# Antibody substitutions against a rotifer kinesin light chain

The target, a kinesin light chain from Rotaria sp. Silwood2: MHPNLGDTFNNIGEIYLSNGHSYEARINLEKALEIRLKSLPTDHPTLSASYSNLGCAYDRMGNSGKAIEYHKKSLDISLKSMPKNHPDLATTYNNMAECYSELDDLALALFYHKKTLKIRLKSLSNDHPDIINSYSNIGSLYTDEQKYKLALKYLKKAISKSSSATITKNYWIVYVLI

The starting antibody Fv: VH: QVQLQESGPGLVAPSQSLSITCTVSGFSLAHRSFNWVRQPPGKGLEWLGMILKDGFTYYNSALKSRLSISKDNSKSQVFLKMNSLHTDDTARYYCARFPDEKKAYWGQGTTLTVSS VL: DIVLTQSPASLSASVGETVTITCRASGNNDNGLAWYQQKQGKSPQLLVYYANKLADGVPSRFSGSGSGTQYSLKINSLQPDDFGSYYCQHYYSQRSTFGGGTKLEIK

Computed backbone of the complex, before any changes:
């Protein structure tokens, strides 16, 4: 099978994914992966992208367990080929954290959101929206664990870097719970 | 402890619009997906749509043109809007979180009657 | 799109009997299948997830089985509290679907 056909199926899959057609996306992305596996070394960065796309497709289908399996395969390749503070690693960790949140594994969700934050703090400006989102995500998860003092710590950092009315309101809601 | 509680108008005339609110406690909306399901009297369950943690929505294809799902993370509320109501839309409306792991969460439901 | 065909539509049984309800999917649903019990006037209650795993607090006389397109819910030694309606559900989708339901009545 010609490698260009793998790219064609991947592009079709990405279009379906962006349009919310997650089953059609998965079908095309699996075809792309099959073709790419026959023509690329197992540690090729293009396979990391394929695994990441499949992780996203399965997550949108509501299969967070399978999504995590694919994100782990993507991560295995990326850790061998990228600096440990590369922004793409933060994206993968963030996606894994959101899958663990859907599974109600708050410990692992927090673990991967903190890894995400660590990388973003080293690679992005202090007021970058992604850093603000990471602080807010961690605060929300500590709220779910009823660890309200820790939740306020992280939400306060998100507020100090943002004029978001939503994050400020969430802070005060949690503050009242203490 | 997680709780879902629906509230809505109870009685609505045909051709008007419906707005039902699901108030969520014990969970952050930012990291989880939620679903709307209805059950006409004496009939089975019908899925209406869902909203993902990032705000993407999916709808029952037969009803898609009339449905809108949204949320407000800061109020812990998920909203269902339905336009151009028919008497066939008479049902109990549930918000729910489907099992991704060992638990599912359903509200008690709120009854909508569409009648003149 | 997965269509769930649930059978039988109604079933009469006595306390102490064992019953089986089936759910046939129109395509492979990656074992994203759940079973619910619904009592009159109440919301559905989860019994089984991932086709064969019991939800918390569900008695072990309930069991789910199957994979691919063929699924079953088995209730051993029926108790008076087990009578009501049962639904299968496919929940891995951008579009969830339910079976038509099975009404389990006391004989």
């Amino acid at each position: 099978m010609h490698p260009n056909l793998g790219d064609t199926f991947n592009n079709i899959g990405e279009i379906y994914l962006s349009n919310g057609h997650s089953y059609e996306a998965r079908i095309n992305l699996e075809k792309a992966l099959e073709i790419r596996l026959k023509s690329l070394p197992t540690d090729h960065p293009t396979l990391s992208a394929s695994y990441s796309n499949l992780g996203c497709a399965y997550d949108r289908m509501g299969n967070s367990g399978k999504a995590i399996e694919y994100h782990k395969k993507s991560l295995d390749i990326s850790l061998k080929s990228m600096p440990k503070n590369h922004p793409d690693l933060a994206t993968t960790y963030n996606n894994m954290a959101e899958c663990y949140s859907e599974l109600d594994d708050l410990a692992l969700a927090l673990f991967y959101h903190k890894k995400t934050l660590k990388i973003r703090l080293k690679s992005l400006s202090n007021d970058h929206p992604d850093i603000i989102n990471s602080y807010s995500n961690i605060g929300s998860l500590y709220t779910d664990e009823q660890k309200y003092k820790l939740a306020l710590k992280y939400l306060k950092k998100a507020i100090s870097k943002s004029s978001s009315a939503t994050i400020t309101k969430n802070y005060w809601i949690v503050y009242v719970l203490i | 402890q997680v709780q879902l509680q629906e509230s809505g108008p109870g009685l609505v005339a045909p051709s008007q619009s419906l707005s039902i609110t699901c108030t969520v406690s014990g969970f952050s909306l930012a990291h989880r997906s939620f679903n709307w399901v209805r059950q006409p009297p004496g009939k089975g369950l019908e899925w209406l749509g869902m909203i993902l943690k990032d705000g993407f929505t999916y709808y029952n294809s037969a009803l898609k043109s009339r449905l809108s799902i949204s949320k407000d993370n800061s109020k812990s509320q998920v909203f269902l809007k339905m336009n151009s109501l028919h008497t066939d839309d008479t049902a109990r409306y549930y918000c729910a979180r489907f099992p991704d792991e060992k638990k599912a969460y359903w509200g008690q439901g709120t009854t909508l009657t569409v009648s003149s | 799109d997965i269509v769930l065909t649930q059978s039988p539509a109604s079933l009469s049984a006595s306390v102490g009997e064992t019953v089986t309800i089936t759910c046939r999917a129109s395509g492979n649903n990656d074992n994203g299948l759940a079973w619910y019990q619904q009592k009159q006037g109440k919301s559905p209650q989860l019994l089984v997830y991932y086709a064969n795993k019991l939800a918390d607090g569900v008695p072990s006389r309930f069991s789910g089985s199957g994979s691919g397109t063929q699924y079953s819910l088995k209730i051993n030694s029926l108790q008076p509290d087990d009578f009501g309606s049962y639904y299968c559900q496919h929940y891995y989708s951008q579009r969830s679907t339910f079976g038509g339901g099975t009404k389990l009545e006391i004989k």

The site is mostly helical, with an acidic stretch (Glu98, Glu102, Asp104, nearby Asp144) and a mixed patch around Tyr23, Asp59, Arg60 and Met61. HC and LC mean the antibody's heavy and light chains, each numbered sequentially. Every structure and effect here comes from computation, with nothing measured.

## HC F56A and LC Q94V

This mutant should bind far less tightly than the starting design. HC Phe56 in CDR-H2 only grazes target Ser18 and Arg60, while LC Gln94 in CDR-L3 hydrogen-bonds to the target's Ser22 backbone. Valine's side chain cannot do that, but with no reliable pose, either substitution could be responsible.

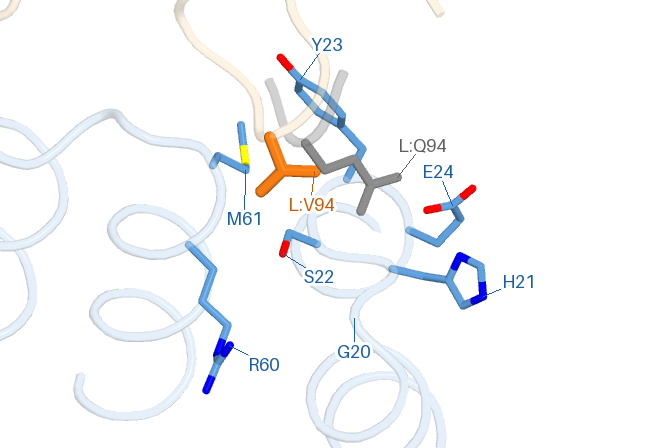
LC Q94V overlaid on the earlier pose near target Ser22, with the old side chain gray, the new one orange and target residues blue. Dashes in these pictures mark polar contacts in a single prediction; the text counts only contacts that most of the models share.

## HC R32T and LC Y92H

In the model, this pair seems to hurt binding badly. HC Arg32 in CDR-H1 forms salt bridges with target Asp104 and Asp144, and LC Tyr92 rests against target Gly62 and Asn63. The mutant has no dependable pose; short, neutral threonine presumably cannot serve both carboxylates.

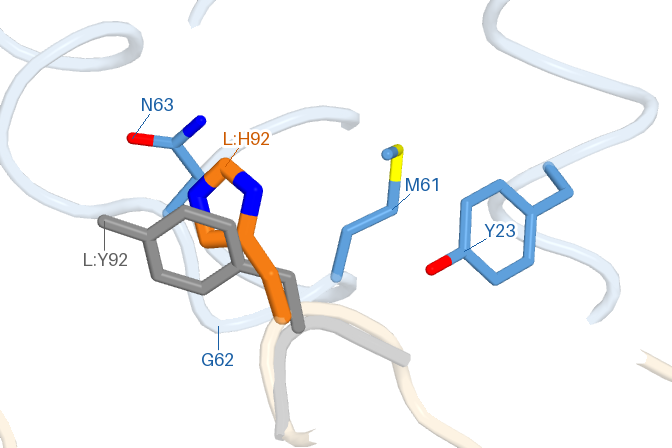
LC Y92H overlaid on the earlier pose beside target Gly62 and Asn63.

## HC S28F and HC S33G

These substitutions make predicted binding weaker. In CDR-H1, Ser28 bonds to target Asp144 through its backbone, and Ser33 to target Glu102 through backbone and hydroxyl. Losing that hydroxyl or adding phenylalanine's bulk could explain it, though the new pose is uncertain.

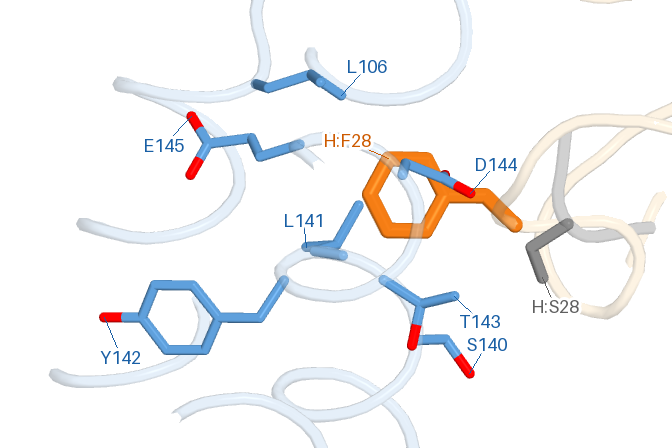
HC S28F overlaid on the earlier pose near target Leu141 and Asp144.

## HC L52K and HC D54N

Set against the working design, this is a much weaker predicted binder. Both CDR-H2 residues engage target Arg60, Leu52 by packing and Asp54 by a salt bridge. No convincing pose emerges, plausibly because the pair adds positive charge and removes negative charge beside an arginine.

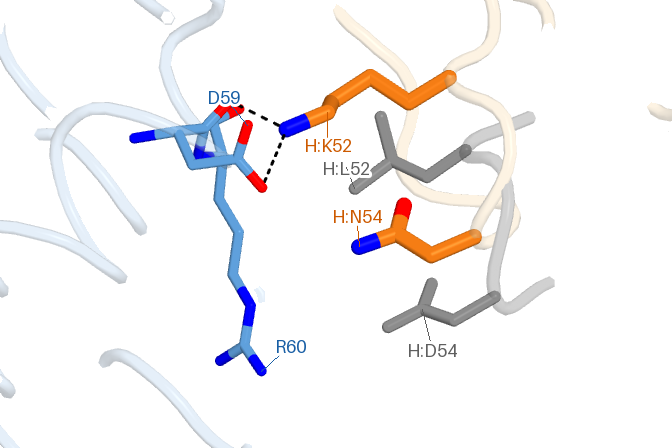
HC L52K and D54N with target Asp59 and Arg60.

## HC R32K and LC S93Q

Here computed binding is far lower, and the pose unresolved. LC Ser93 bonds backbone to backbone with target Met61, which glutamine could in principle preserve. Lysine keeps HC Arg32's charge but lacks its broad guanidinium group, so charge alone may not hold both target aspartates.

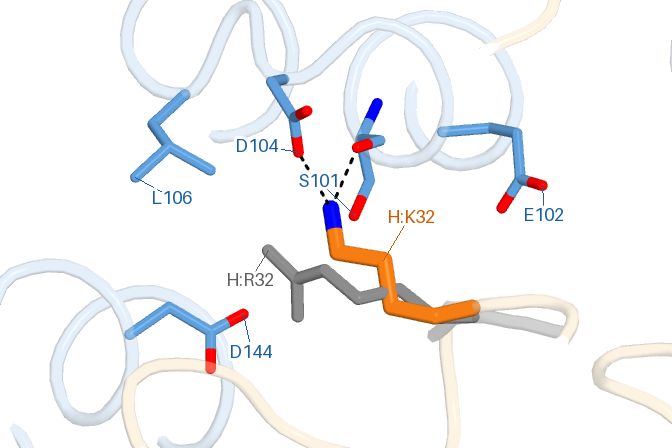
HC R32K near target Asp104 and Asp144.

## HC D54L and LC Y92R

With these substitutions, the antibody is expected to bind much worse. Leucine cannot form HC Asp54's salt bridge with target Arg60, and arginine brings charge where LC Tyr92 meets a neutral target loop. Either may matter, as the mutant cannot be placed reliably.

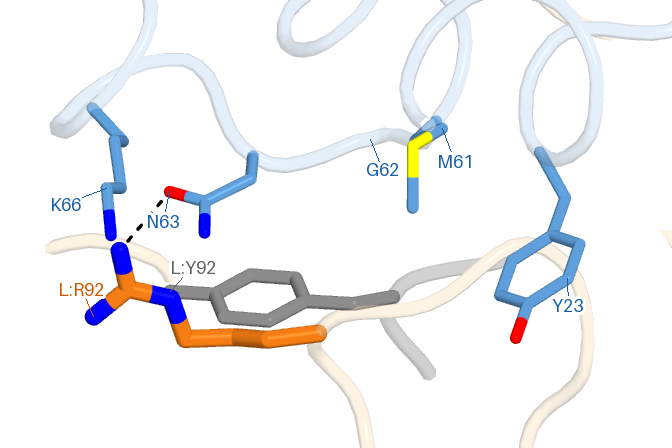
LC Y92R near target Met61, Gly62 and Asn63.

## HC H31T and HC R32Y

This mutant should bind far more loosely, and its pose is uncertain. HC His31 hydrogen-bonds to target Glu98 and packs against Ser101, Asn137 and Leu141. Threonine probably covers less of that surface, while tyrosine gives up HC Arg32's salt bridges.

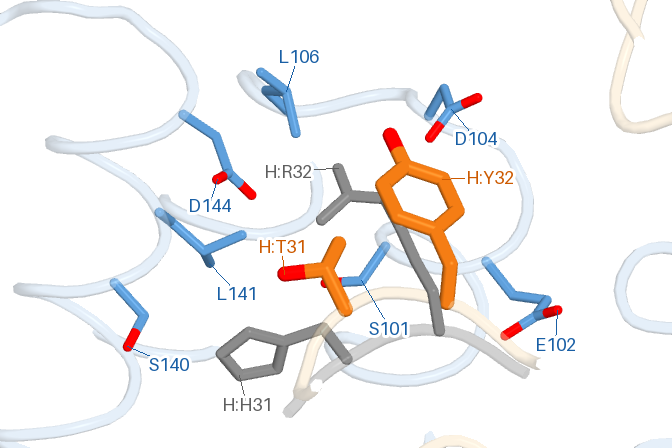
HC H31T and R32Y overlaid on the earlier pose near target Ser101, Asp104 and Asp144.

## HC L52D and LC Y92I

The pair seems very damaging to modelled binding. Aspartate might look suited to target Arg60, but it sacrifices HC Leu52's nonpolar packing and approaches target Asp59. Isoleucine meanwhile replaces the LC ring lying against target Gly62 and Asn63. Without a trustworthy pose, the cause stays open.

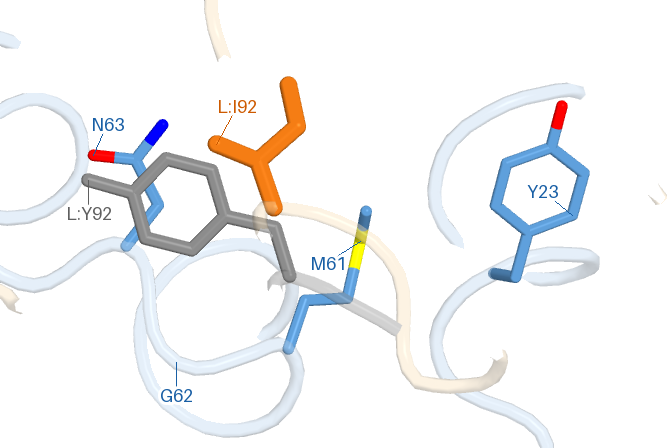
LC Y92I near target Gly62 and Asn63.

## HC L52I and HC F56P

These substitutions leave predicted binding about the same. HC Ile52 keeps the packing on target Arg60 and adds Gly62, and HC Pro56 packs against Arg60, which phenylalanine only brushed. HC His31 trades its hydrogen bond from target Glu98 to Asn137. Nonpolar replacements appear tolerated here, but the working design stays unchanged.

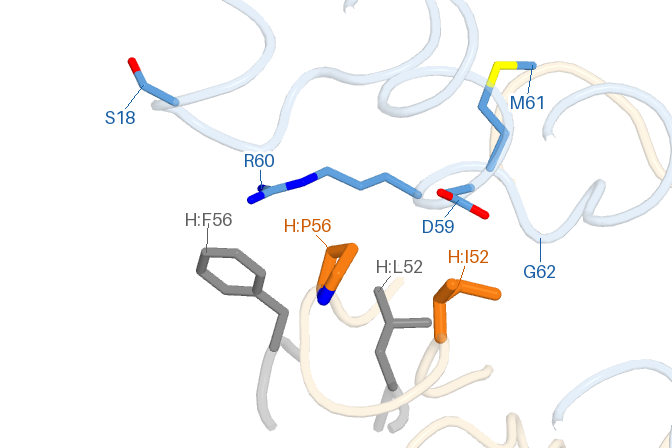
HC L52I and F56P around target Arg60 and Gly62.

## HC K53R and HC P99L

This mutant is a stronger predicted binder and becomes the working design. In CDR-H2, Lys53 forms a salt bridge with target Asp59, whereas arginine bridges Asp59, Glu98 and Glu102, its guanidinium suiting clustered acids. In CDR-H3, Leu99 packs against target Asp104, where proline had no steady contact. Both plausibly contribute.

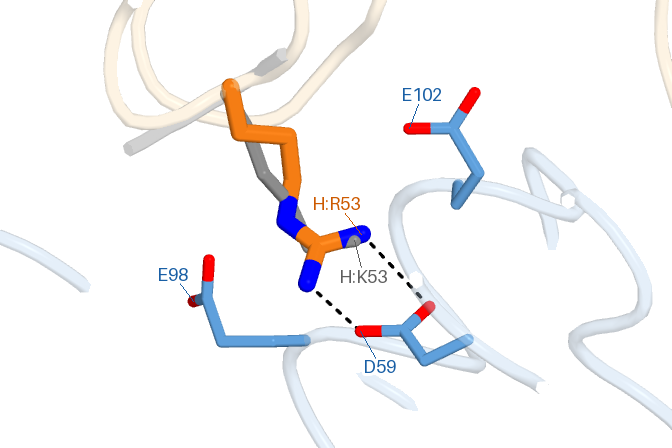
HC K53R among target Asp59, Glu98 and Glu102.

## HC D54E and LC D30Y

For this pair, computed binding is lower. HC Glu54 loses the salt bridge to target Arg60 and sits near the like-charged Asp59, suggesting that length matters as well as charge. In CDR-L1, Tyr30 drops aspartate's salt bridge to target Arg26 and gains nothing steady. HC Arg53 also loses its bridge to target Glu102.

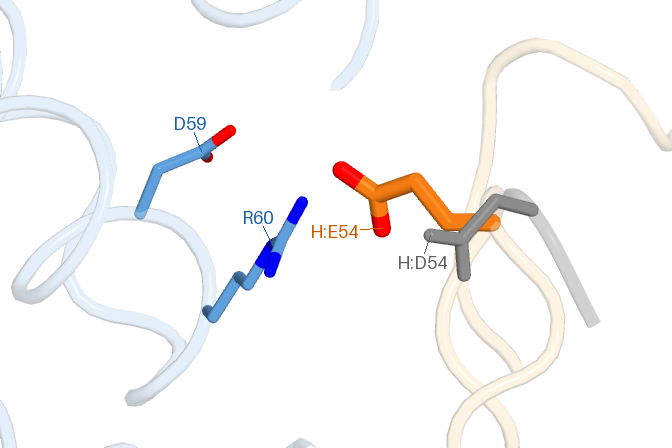
HC D54E beside target Asp59 and Arg60.

## HC R32Y and HC E101D

This mutant is expected to bind much worse and has no reliable pose. HC Glu101 in CDR-H3 only skims target Leu103, and aspartate keeps its charge. That makes the loss of HC Arg32's salt bridges the likelier cause, though it is not isolated.

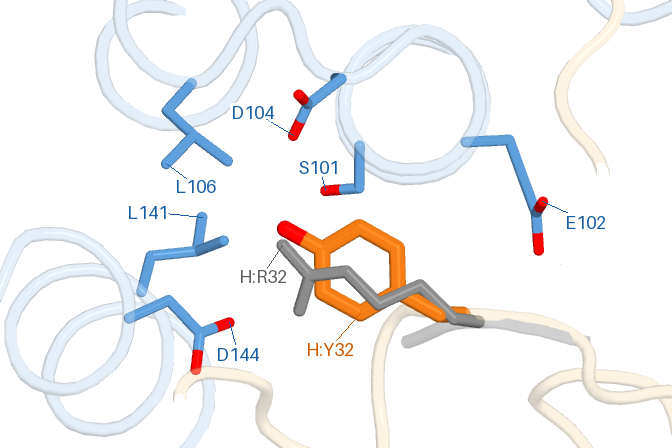
HC R32Y near target Asp104 and Asp144.

## HC H31G and HC Y58S

The mutant should bind far less tightly. HC Gly31 gives up histidine's hydrogen bonds to target Glu98 and Ser140 and its packing on Asn137. In CDR-H2, Ser58 loses tyrosine's bonds to target Gly20 and Ser22, presumably for lack of reach. New LC contacts with target Tyr23 and Arg60 evidently do not compensate.

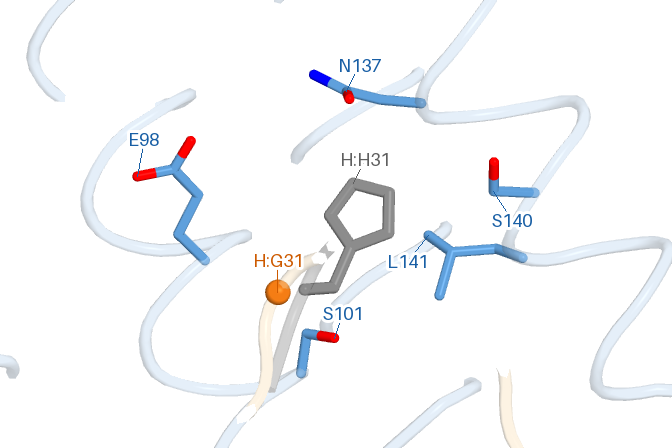
HC H31G near target Glu98, Asn137 and Ser140.

## HC R53Y and HC E101V

These substitutions seem to hurt modelled binding severely. HC Tyr53 hydrogen-bonds to target Asp59 and packs against Asp59 and Glu102, but arginine's salt bridges are gone. HC Val101 skims target Leu103 just as glutamate did, so the lost positive charge is the more probable explanation.

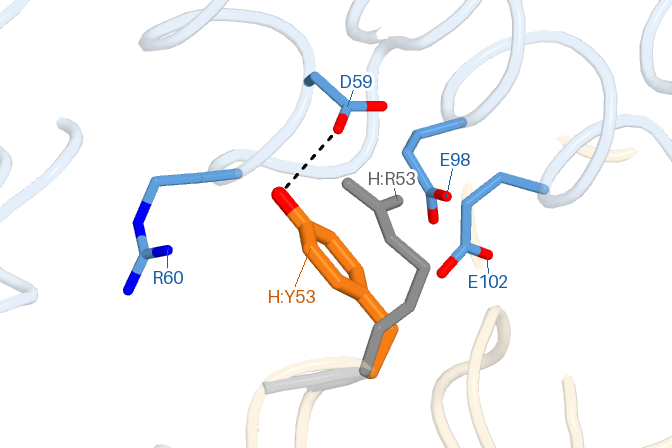
HC R53Y among target Asp59, Glu98 and Glu102.

## HC S33W and HC R53F

This pair makes predicted binding much weaker, with no credible pose. Tryptophan replaces the small HC Ser33 hydroxyl bonded to target Glu102, and phenylalanine removes HC Arg53's salt bridges. Both rings probably suit this acidic surface poorly.

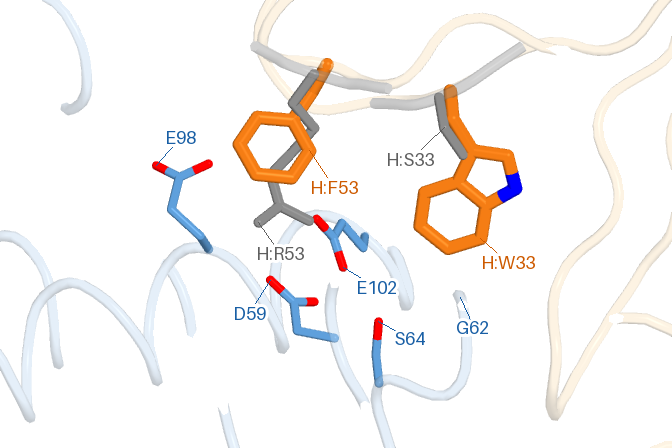
HC S33W and R53F near target Asp59, Glu98 and Glu102.

## HC A30R and HC R53I

Compared with the working design, this is a far weaker predicted binder. HC Ala30 in CDR-H1 lies just within reach of target Glu98, so arginine there might seem able to replace the charge removed from HC position 53. The pose is unresolved, and the result suggests that placement matters more than net charge.

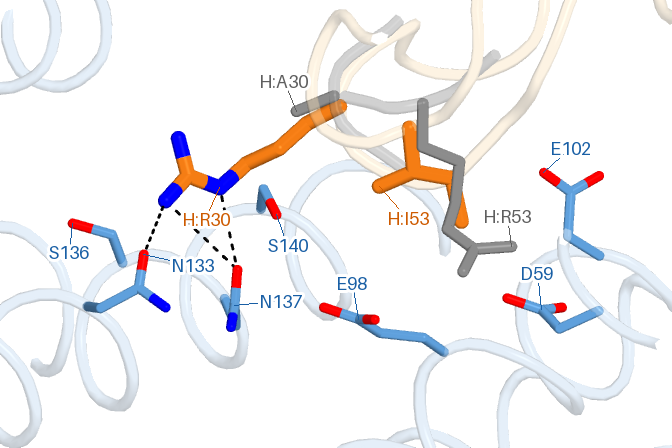
HC A30R and R53I near target Asp59, Glu98 and Glu102.

## LC G32S and LC Y92P

For this pair, computed binding is far higher, and it becomes the working design. LC Pro92 packs against target Tyr23 and Met61, whereas tyrosine touched Asn63. Proline's compact, rigid ring may fit that nonpolar patch and reshape CDR-L3, where Arg95 gains a salt bridge to target Glu24. HC Arg32 gains a bond to the target's Ser101 backbone, though HC Arg97 loses its bridge to target Glu102. Neither glycine nor serine at LC position 32 makes steady contact, but an indirect contribution remains possible.

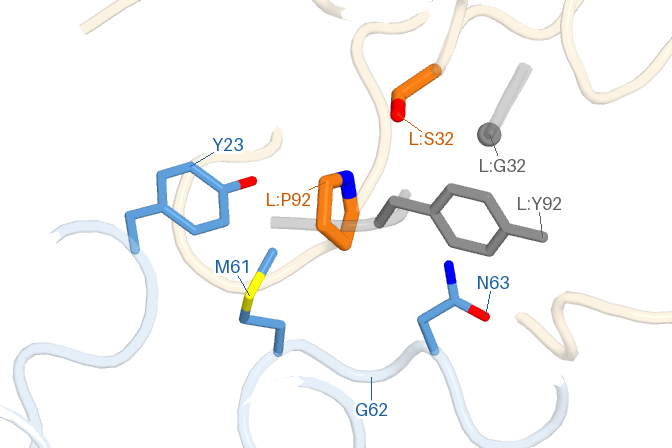
LC Y92P and G32S near target Tyr23 and Met61.

## What this target wants

The best design carries HC K53R, HC P99L, LC G32S and LC Y92P. It is predicted to bind far better than the start, with a confidently modelled interface.

Its sequence: VH: QVQLQESGPGLVAPSQSLSITCTVSGFSLAHRSFNWVRQPPGKGLEWLGMILRDGFTYYNSALKSRLSISKDNSKSQVFLKMNSLHTDDTARYYCARFLDEKKAYWGQGTTLTVSS VL: DIVLTQSPASLSASVGETVTITCRASGNNDNSLAWYQQKQGKSPQLLVYYANKLADGVPSRFSGSGSGTQYSLKINSLQPDDFGSYYCQHYPSQRSTFGGGTKLEIK

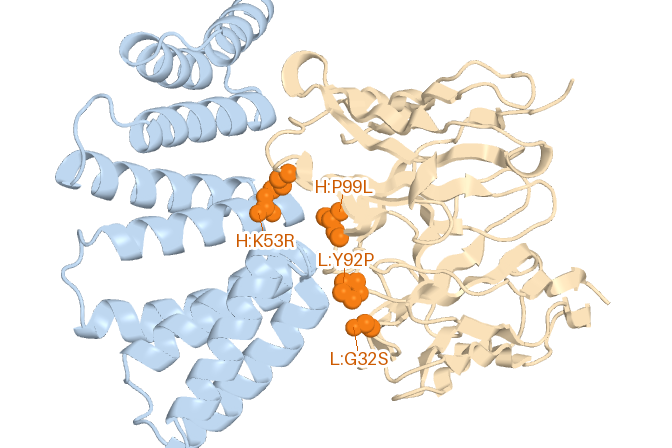
The whole final complex, target pale blue and antibody pale orange, with substituted side chains as orange spheres.

Every substitution comes paired, so individual preferences are inferences. The predictions favor arginines facing the target's acids: HC Arg32 at Asp104 and Asp144, and HC Arg53 at Asp59, Glu98 and Glu102. Around them, they favor keeping the hydrogen bonds of HC Ser28, His31, Ser33 and Tyr58.

Target Arg60 appears to want a short acid at HC position 54 and an aliphatic residue at HC position 52. Nonpolar packing is also favored, from HC Leu99 on target Leu103 and Asp104, and LC Pro92 on target Tyr23 and Met61.

The predictions argue against replacing either arginine, even with lysine, putting charge at HC position 52, lengthening or neutralizing HC Asp54, shrinking HC His31 or Tyr58, and swapping the CDR-H1 serines for bulky rings.